# Substitutions in a minibinder against UPF0235 protein DMR_21810

The target was UPF0235 protein DMR_21810, from Desulfovibrionaceae.

Target sequence: MARQASAQCVSPATGPASGDADRPVFVAPAGDGAWTLRVAVTPGGAKDALAGLAEDRLRVRLRAKAVEGQANAALTDFVARCLGVKPRQVRIISGEKSRKKTLRIETESEPDWPRAAGTGCD

Starting binder: GPLSKKEVVRNFKEFIKMWEKAYEEGDEDFAENNPQYEAFYDFMDEQIFRFDEDFDDNEDPKDIFKRVKEKLKAELQ

The two are predicted to dock like this:
């Protein structure tokens, strides 16, 4: 297993707060080493980027064209990079044909979640 | 200042020209070379959220932008 799922997959100066109450509103535990991530996707951006918070969803801008699932594949790849997991660990479980999607993330330890103000994951 | 319907139409046309260069033509440096594009895109994206627009991810984004334009016009004097 890659060691990036340990405490070292995050910024050195950023420690997660303890407890479930400190998770971003767009994240929920799903049991069995899994989490859900609620997103709102806008295709056609100049680059893939996190764009803050829209109510209870993480805003995600994607460069991929909205053609035959390109946006969905680009979304899972981008989110995996942001969280330091492999693309196969990220699945769309709701909203496959909608910009409002829910992703399932499977990993050995809780990722360092993006914060509403940050663009994240270069 | 307050926008007119005519200004909304003009701003929409300018946004579409820039979006086509950045997105359809694949000019990855366009946003860095044209800072006003990012402001237009941010505004459009905020309106998509504000109007609770939803769409199939295979839908042409121009149709989404067009719906947002019409809703903006409907809000104005």
């Amino acid at each position: 297993m890659a060691r990036q799922a340990s405490a070292q997959c995050v910024s050195p100066a950023t420690g997660p707060a303890s407890g479930d109450a400190d998770r971003p509103v767009f994240v929920a535990p799903a049991g069995d080493g899994a989490w859900t991530l609620r997103v709102a996707v806008t295709p056609g951006g100049a680059k893939d980027a996190l764009a803050g918070l829209a109510e209870d969803r993480l805003r995600v801008r994607l460069r991929a064209k909205a053609v035959e699932g390109q946006a969905n594949a680009a979304l899972t790849d981008f989110v995996a990079r942001c969280l330091g997991v492999k693309p196969r660990q990220v699945r769309i479980i709701s909203g496959e044909k909608s910009r409002k999607k829910t992703l399932r993330i499977e990993t050995e330890s809780e990722p360092d979640w993006p914060r509403a103000a940050g663009t994240g994951c270069d | 200042g307050p926008l007119s319907k005519k200004e909304v139409v003009r701003n929409f046309k300018e946004f579409i020209k820039m979006w086509e260069k950045a997105y359809e033509e694949g000019d990855e440096d366009f946003a860095e070379n044209n800072p006003q594009y990012e402001a237009f895109y941010d505004f459009m994206d905020e309106q998509i959220f504000r109007f609770d627009e939803d769409f199939d991810d295979n839908e042409d984004p121009k149709d989404i932008f067009k719906r947002v334009k019409e809703k903006l016009k409907a809000e104005l004097q």

None of these binders was made or assayed; all structures and binding effects are predictions.

## Round 1: E32D and D57E

With E32D and D57E, the binder ranked higher than the starting design and became the template. In its second helix, Glu32 had made no steady contact, whereas the shorter Asp32 formed a salt bridge with target Lys47. Binder loop residue 57 hydrogen-bonded to target Asn72 both before and after. The new charge pair may have helped, though neither substitution was tested alone.

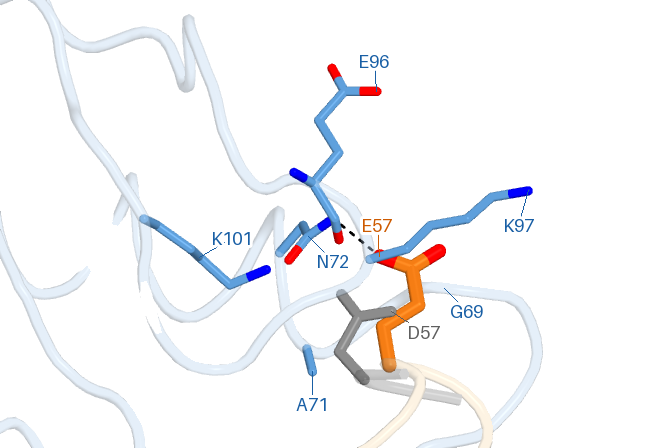
D57E near target Ala71, Asn72 and Lys101, with the old side chain gray, the new one orange and target residues blue. In every panel, a dashed line is a polar contact in that particular model; the text follows the consensus of the predictions, so the two can differ.

## Round 2: Y23D and Y41L

Y23D with Y41L scored below the template and was dropped. Binder Tyr23, in the first helix, had packed on target Gly44, Ala64 and Lys65. Binder Tyr41, in the third, had lain against target Gly44, Gly45 and Arg61. The variant could not be placed reliably. Glycines leave backbone exposed, and flat rings probably cover it better than aspartate or leucine can.

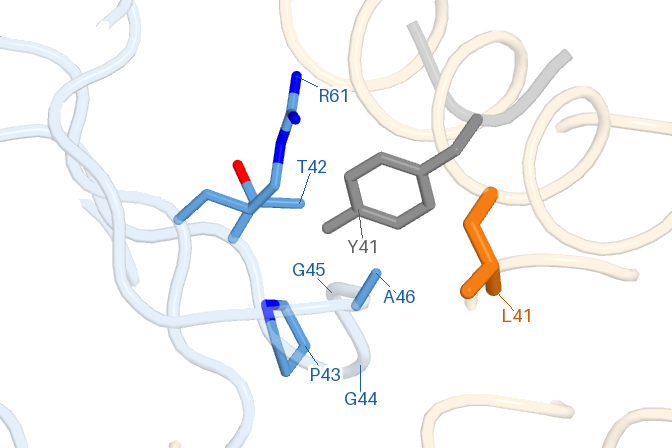
Y41L beside target Gly44, Gly45 and Arg61.

## Round 3: W19F and E57F

The variant carrying W19F and E57F was a poorer predicted binder than the template. Trp19, in the binder's first helix, had hydrogen-bonded to the backbone of target Gly44; phenylalanine has no ring NH to donate and only grazed that residue. Binder Phe57 packed on target Val41, Pro43, Ala71 and Lys101 but gave up the bond to Asn72. The added packing apparently did not repay the lost polar contacts.

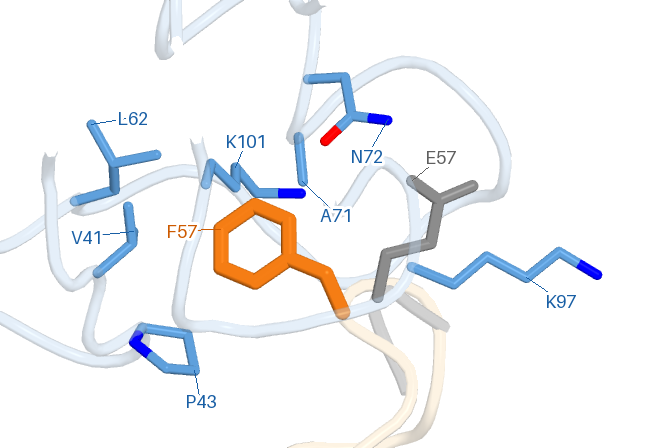
E57F among target Val41, Pro43, Ala71, Asn72 and Lys101.

## Round 4: E57R and N58Y

Together, E57R and N58Y ranked far lower than the template. In the binder's loop, Glu57 had bonded to target Asn72, while Asn58 had brushed target Ala66, Glu68 and Gly69. No dependable pose emerged for the variant. Reversed charge near a lysine-rich surface, or added bulk, could have been responsible.

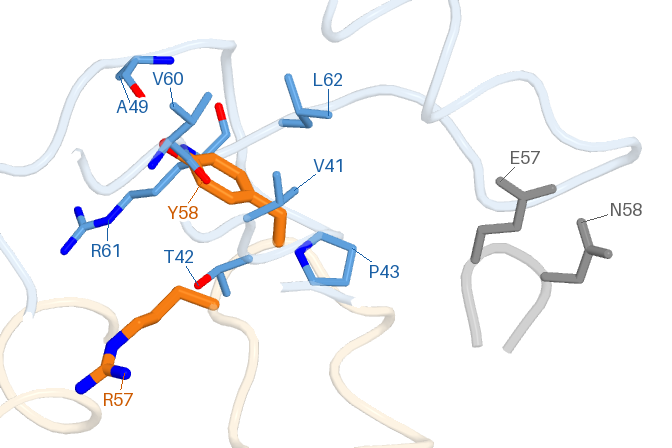
N58Y and E57R, laid onto the earlier design's pose, with target Val41, Thr42 and Pro43.

## Round 5: D45N and P61L

D45N and P61L gave a design expected to be a much weaker binder. Asp45, in the binder's third helix, had hydrogen-bonded to target Thr42 and formed salt bridges with Arg59 and Arg61. Binder Pro61, in the fourth helix, had rested on target Pro43 and Gly44. The variant's placement was uncertain. Asparagine keeps aspartate's shape without its charge, making lost attraction a plausible cause, alongside the missing proline.

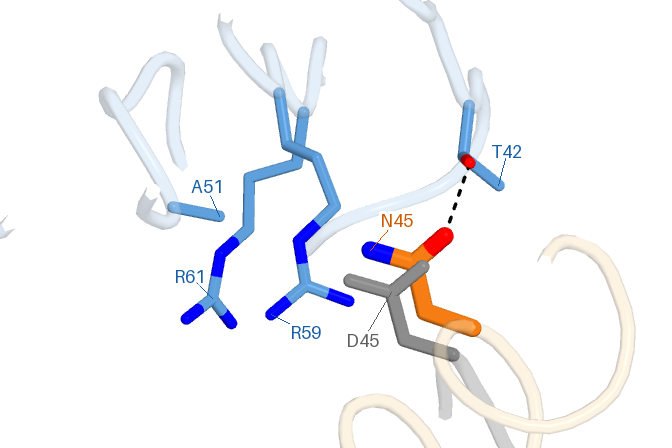
D45N with target Thr42, Arg59 and Arg61.

## Round 6: A31M and D45Q

The pairing of A31M with D45Q underperformed badly in silico. Ala31, in the binder's second helix, had only skimmed target Ala46, while glutamine again removed the charge facing target Arg59 and Arg61. The binding geometry was unresolved. This repeat strengthened the case for an acid at binder position 45, although the bulky methionine may have contributed.

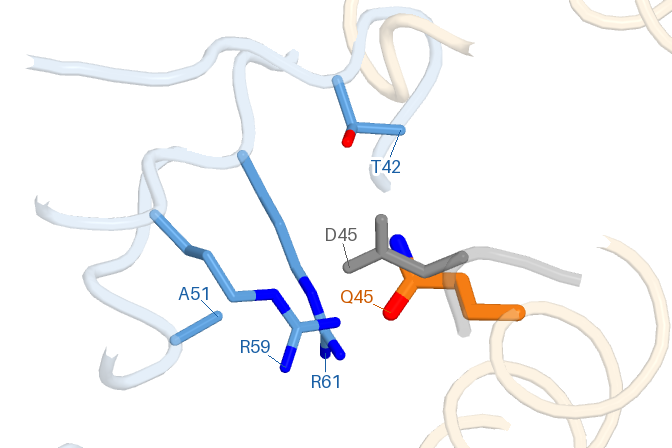
D45Q, laid onto the earlier design's pose, near target Thr42, Arg59 and Arg61.

## Round 7: Y41F and D42E

Y41F plus D42E outperformed the template in silico and replaced it. Binder Phe41 lost the hydrogen bond to the backbone of target Pro43, but kept its packing on Gly44, Gly45 and Arg61 and added Thr42. Next along the third helix, binder Asp42 had paired only with target Arg61; the longer Glu42 also reached Arg59. Binder Tyr37 gained a bond to the backbone of target Ala46. The ring seemed to matter more than its hydroxyl, and the acid's extra reach may have helped.

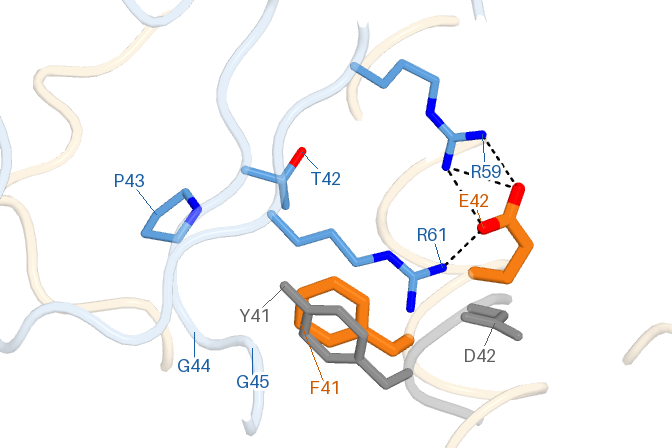
Y41F and D42E against target Thr42, Gly44, Gly45, Arg59 and Arg61.

## Round 8: D45E and E46R

After D45E and E46R, the design ranked about level with the template, which was kept. Binder Glu45 preserved the bond to target Thr42 and paired with Arg61 instead of Arg59. Binder position 46, previously without a steady contact, now put a positive charge near target Arg59, and binder Glu42 lost its salt bridges. Unlike the neutral amides, a longer acid at 45 appeared tolerable.

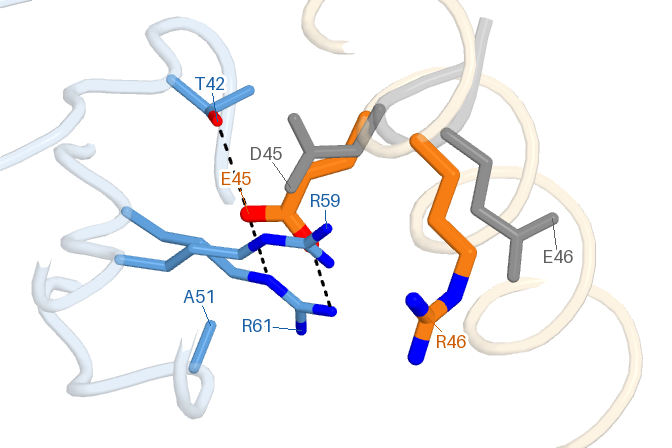
D45E and E46R near target Thr42, Arg59 and Arg61.

## Round 9: A22V and F41Y

A22V with F41Y scored about the same as the template and was not adopted. Val22, in the binder's first helix, packed on target Ala46, which alanine had scarcely reached. Binder Tyr41 kept the ring packing and added hydrogen bonds to the backbone of target Thr42, Pro43 and Gly45. These extra contacts brought no net gain, again suggesting that the hydroxyl was optional.

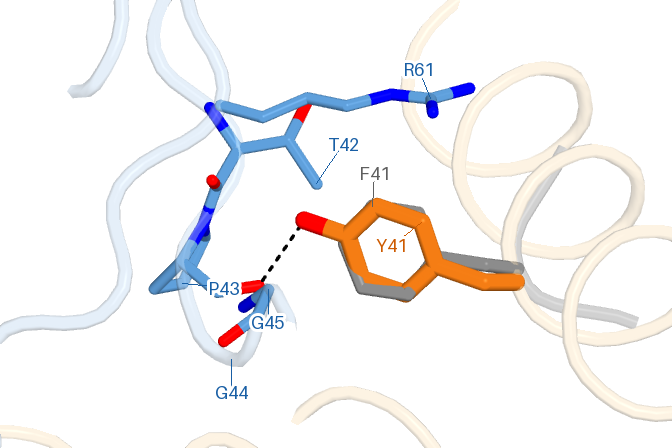
F41Y beside target Thr42, Pro43, Gly44 and Gly45.

## Round 10: E38S and E53F

Combining E38S and E53F produced a far poorer predicted binder. Glu38, in the binder's third helix, had formed a salt bridge with target Arg61, and binder loop residue Glu53 had bonded through its backbone to target Arg99. The variant found no convincing position. Serine is short and uncharged, and removing both acids probably reduced attraction to this basic surface.

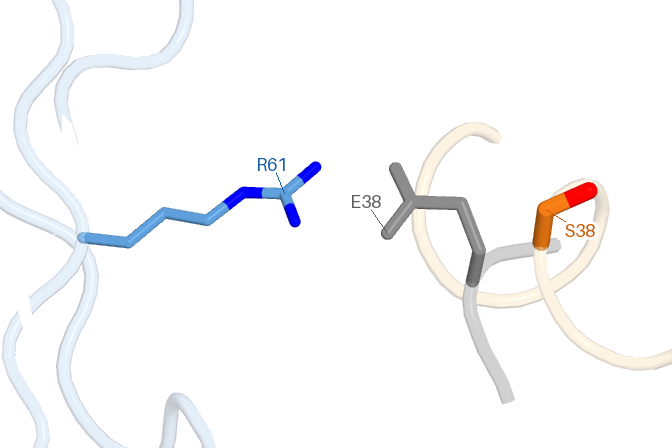
E38S, laid onto the earlier design's pose, with target Arg61.

## Round 11: F49D and E57D

The design with F49D and E57D ranked lower than the template. Phe49, in the binder's third helix, had packed on target Ala40, Ala54, Arg59 and Arg99; aspartate traded this for salt bridges with those arginines, while binder Glu42 lost its own. In this template, binder Glu57 had paired with target Lys101, whereas Asp57 bonded to Asn72. New charge pairs seemingly could not make up for the lost packing and ionic contacts.

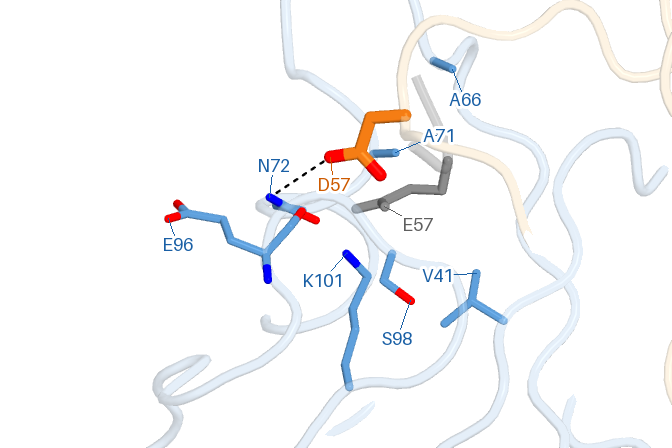
E57D near target Ala71, Asn72 and Lys101.

## Round 12: Y23I and E42R

Y23I and E42R scored far below the template. Binder Ile23 packed only on target Lys65, abandoning the tyrosine's contacts with Gly44, Arg63 and Ala64. Binder Arg42 replaced salt bridges with a like charge near target Arg61, and binder Trp19 lost its bond to target Gly44. Both repulsion and the missing ring were plausible causes.

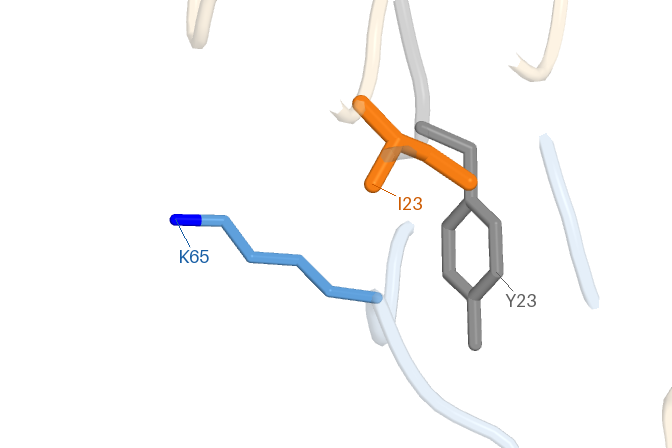
Y23I beside target Lys65, with the old binder laid onto the new pose.

## Round 13: A22K and D52L

With A22K and D52L, the design was expected to be a much weaker binder. Binder Lys22 made only glancing contact with target Arg63. In the binder's loop, Leu52 packed on target Arg99 and Lys100 in place of the aspartate's salt bridge to Lys100. Binder Glu53 took over that bridge, but Glu42 lost its pairing with target Arg59. Both substitutions made the binder less negative, which may have been costly here.

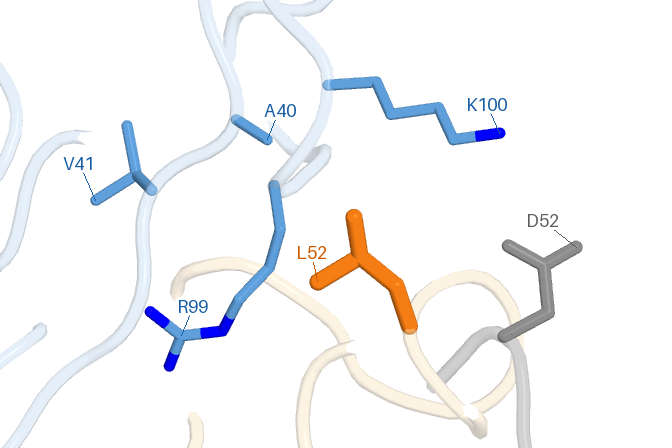
D52L near target Arg99 and Lys100, with the old binder laid onto the new pose.

## Round 14: D45K and E57Y

In silico, D45K with E57Y underperformed by a wide margin. Binder Asp45 had engaged target Thr42 and Arg59, and binder Glu57 had paired with target Lys101. The prediction settled on no trustworthy arrangement. Lysine would face the target's arginines with a like charge, and tyrosine could not maintain a salt bridge.

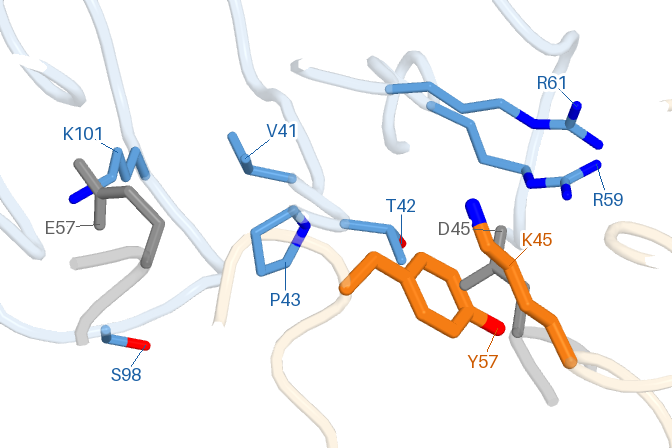
E57Y and D45K, laid onto the earlier design's pose, with target Thr42, Arg59, Arg61 and Lys101.

## Round 15: E53F and P61Q

E53F alongside P61Q ranked below the template. Binder Phe53 kept the backbone bond to target Arg99, which needs no particular side chain. Binder Gln61 still touched target Gly44 but lost the proline's packing on Pro43. Elsewhere, binder Tyr23 left target Gly44, and binder Asp32 parted from target Lys47. The compact proline may have helped seat the binder.

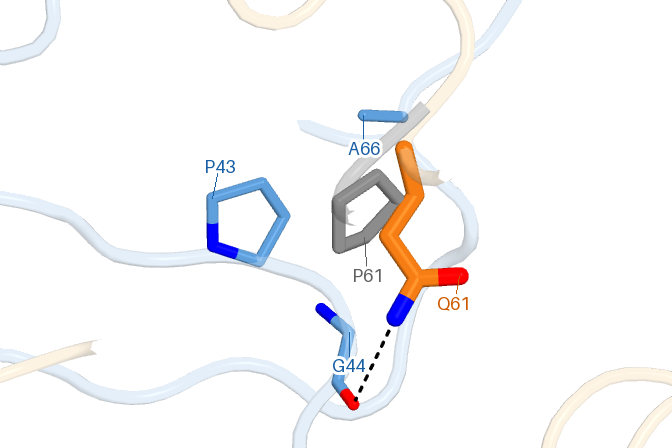
P61Q beside target Pro43 and Gly44.

## Round 16: E59Q and P61T

A poorer predicted binder resulted from E59Q and P61T. Binder loop residue 59 stayed at the fringe, near target Ala66. Binder Thr61 hydrogen-bonded to the backbone of target Pro43 instead of packing on Pro43 and Gly44. Proline's fit or rigidity was perhaps worth more than that bond, though an acid was also lost.

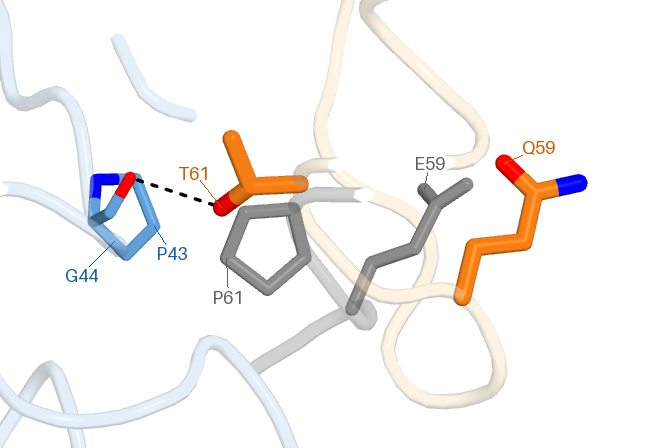
P61T and E59Q with target Pro43 and Gly44.

## Round 17: E46R and F49L

The variant with E46R and F49L scored above the template and took its place. Binder Glu46 had lacked a steady partner; Arg46 hydrogen-bonded to the backbone of target Leu53 and packed on Arg59 despite their like charges. Binder Leu49 kept contact with target Ala40 and Arg99, exchanging Ala54 and Arg59 for Thr42, which binder Ile48 now also touched. Binder Glu42 lost its bridge to target Arg61. Since E46R had brought no gain alongside D45E, the smaller leucine may have made room for the arginine.

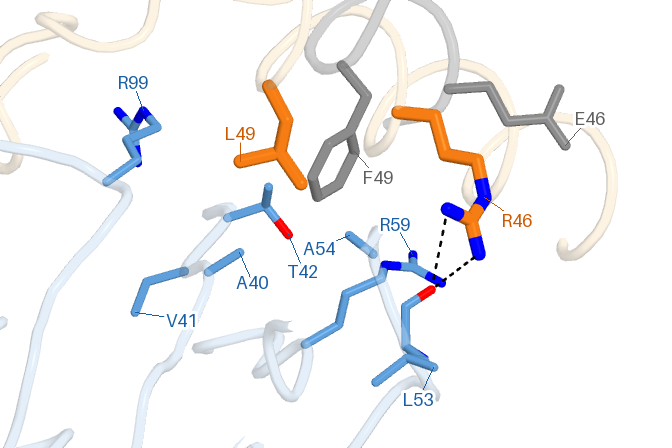
F49L and E46R among target Ala40, Thr42, Leu53, Arg59 and Arg99.

## Round 18: F43A and I64L

F43A and I64L ranked far lower than the template. Binder position 43, in the third helix, had no steady target contact in either form. In the binder's fourth helix, Leu64 packed on target Pro43, which isoleucine had only brushed. Binder Arg46 and Glu57 lost packing on target Arg59 and Ala71, respectively. These shifts hardly explained so large a drop; removing Phe43 may have loosened the binder's own core.

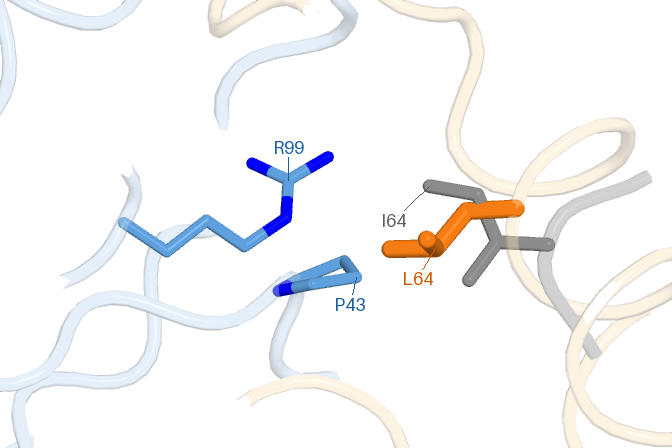
I64L near target Pro43 and Arg99.

## The resulting design

The best design came from round 17 and carried E32D, Y41F, D42E, E46R, F49L and D57E. It ranked far higher than the start, with a confidently predicted interface.

Final binder: GPLSKKEVVRNFKEFIKMWEKAYEEGDEDFADNNPQYEAFFEFMDRQILRFDEDFDENEDPKDIFKRVKEKLKAELQ

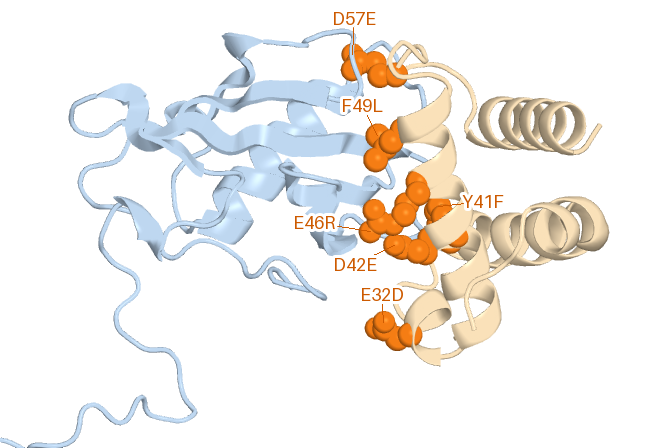
The final complex, with the target pale blue, the binder pale orange and side chains that differ from the start as orange spheres.

## What the target wanted from a binder

Because substitutions came in pairs, preferences at single positions remained inferences. The predictions favored acids at binder positions 38, 42 and 45, facing target Arg59 and Arg61, with position 45 also bonding to Thr42. Around target Gly44 and Gly45, they favored rings: the binder's Trp19, Tyr23, Pro61 and either phenylalanine or tyrosine at 41.

They also favored a hydrophobic side chain at binder position 49, against target Ala40 and Arg99, best as leucine paired with Arg46. Glutamate was preferred at binder position 57, near target Ala71 and Asn72.

The predictions disfavored neutralizing or reversing the acids facing the target's arginines, replacing the binder's loop acids with bulky residues, and giving up rings over the target's glycines. They also cautioned against trimming binder Phe43, even though it made no steady contact with the target.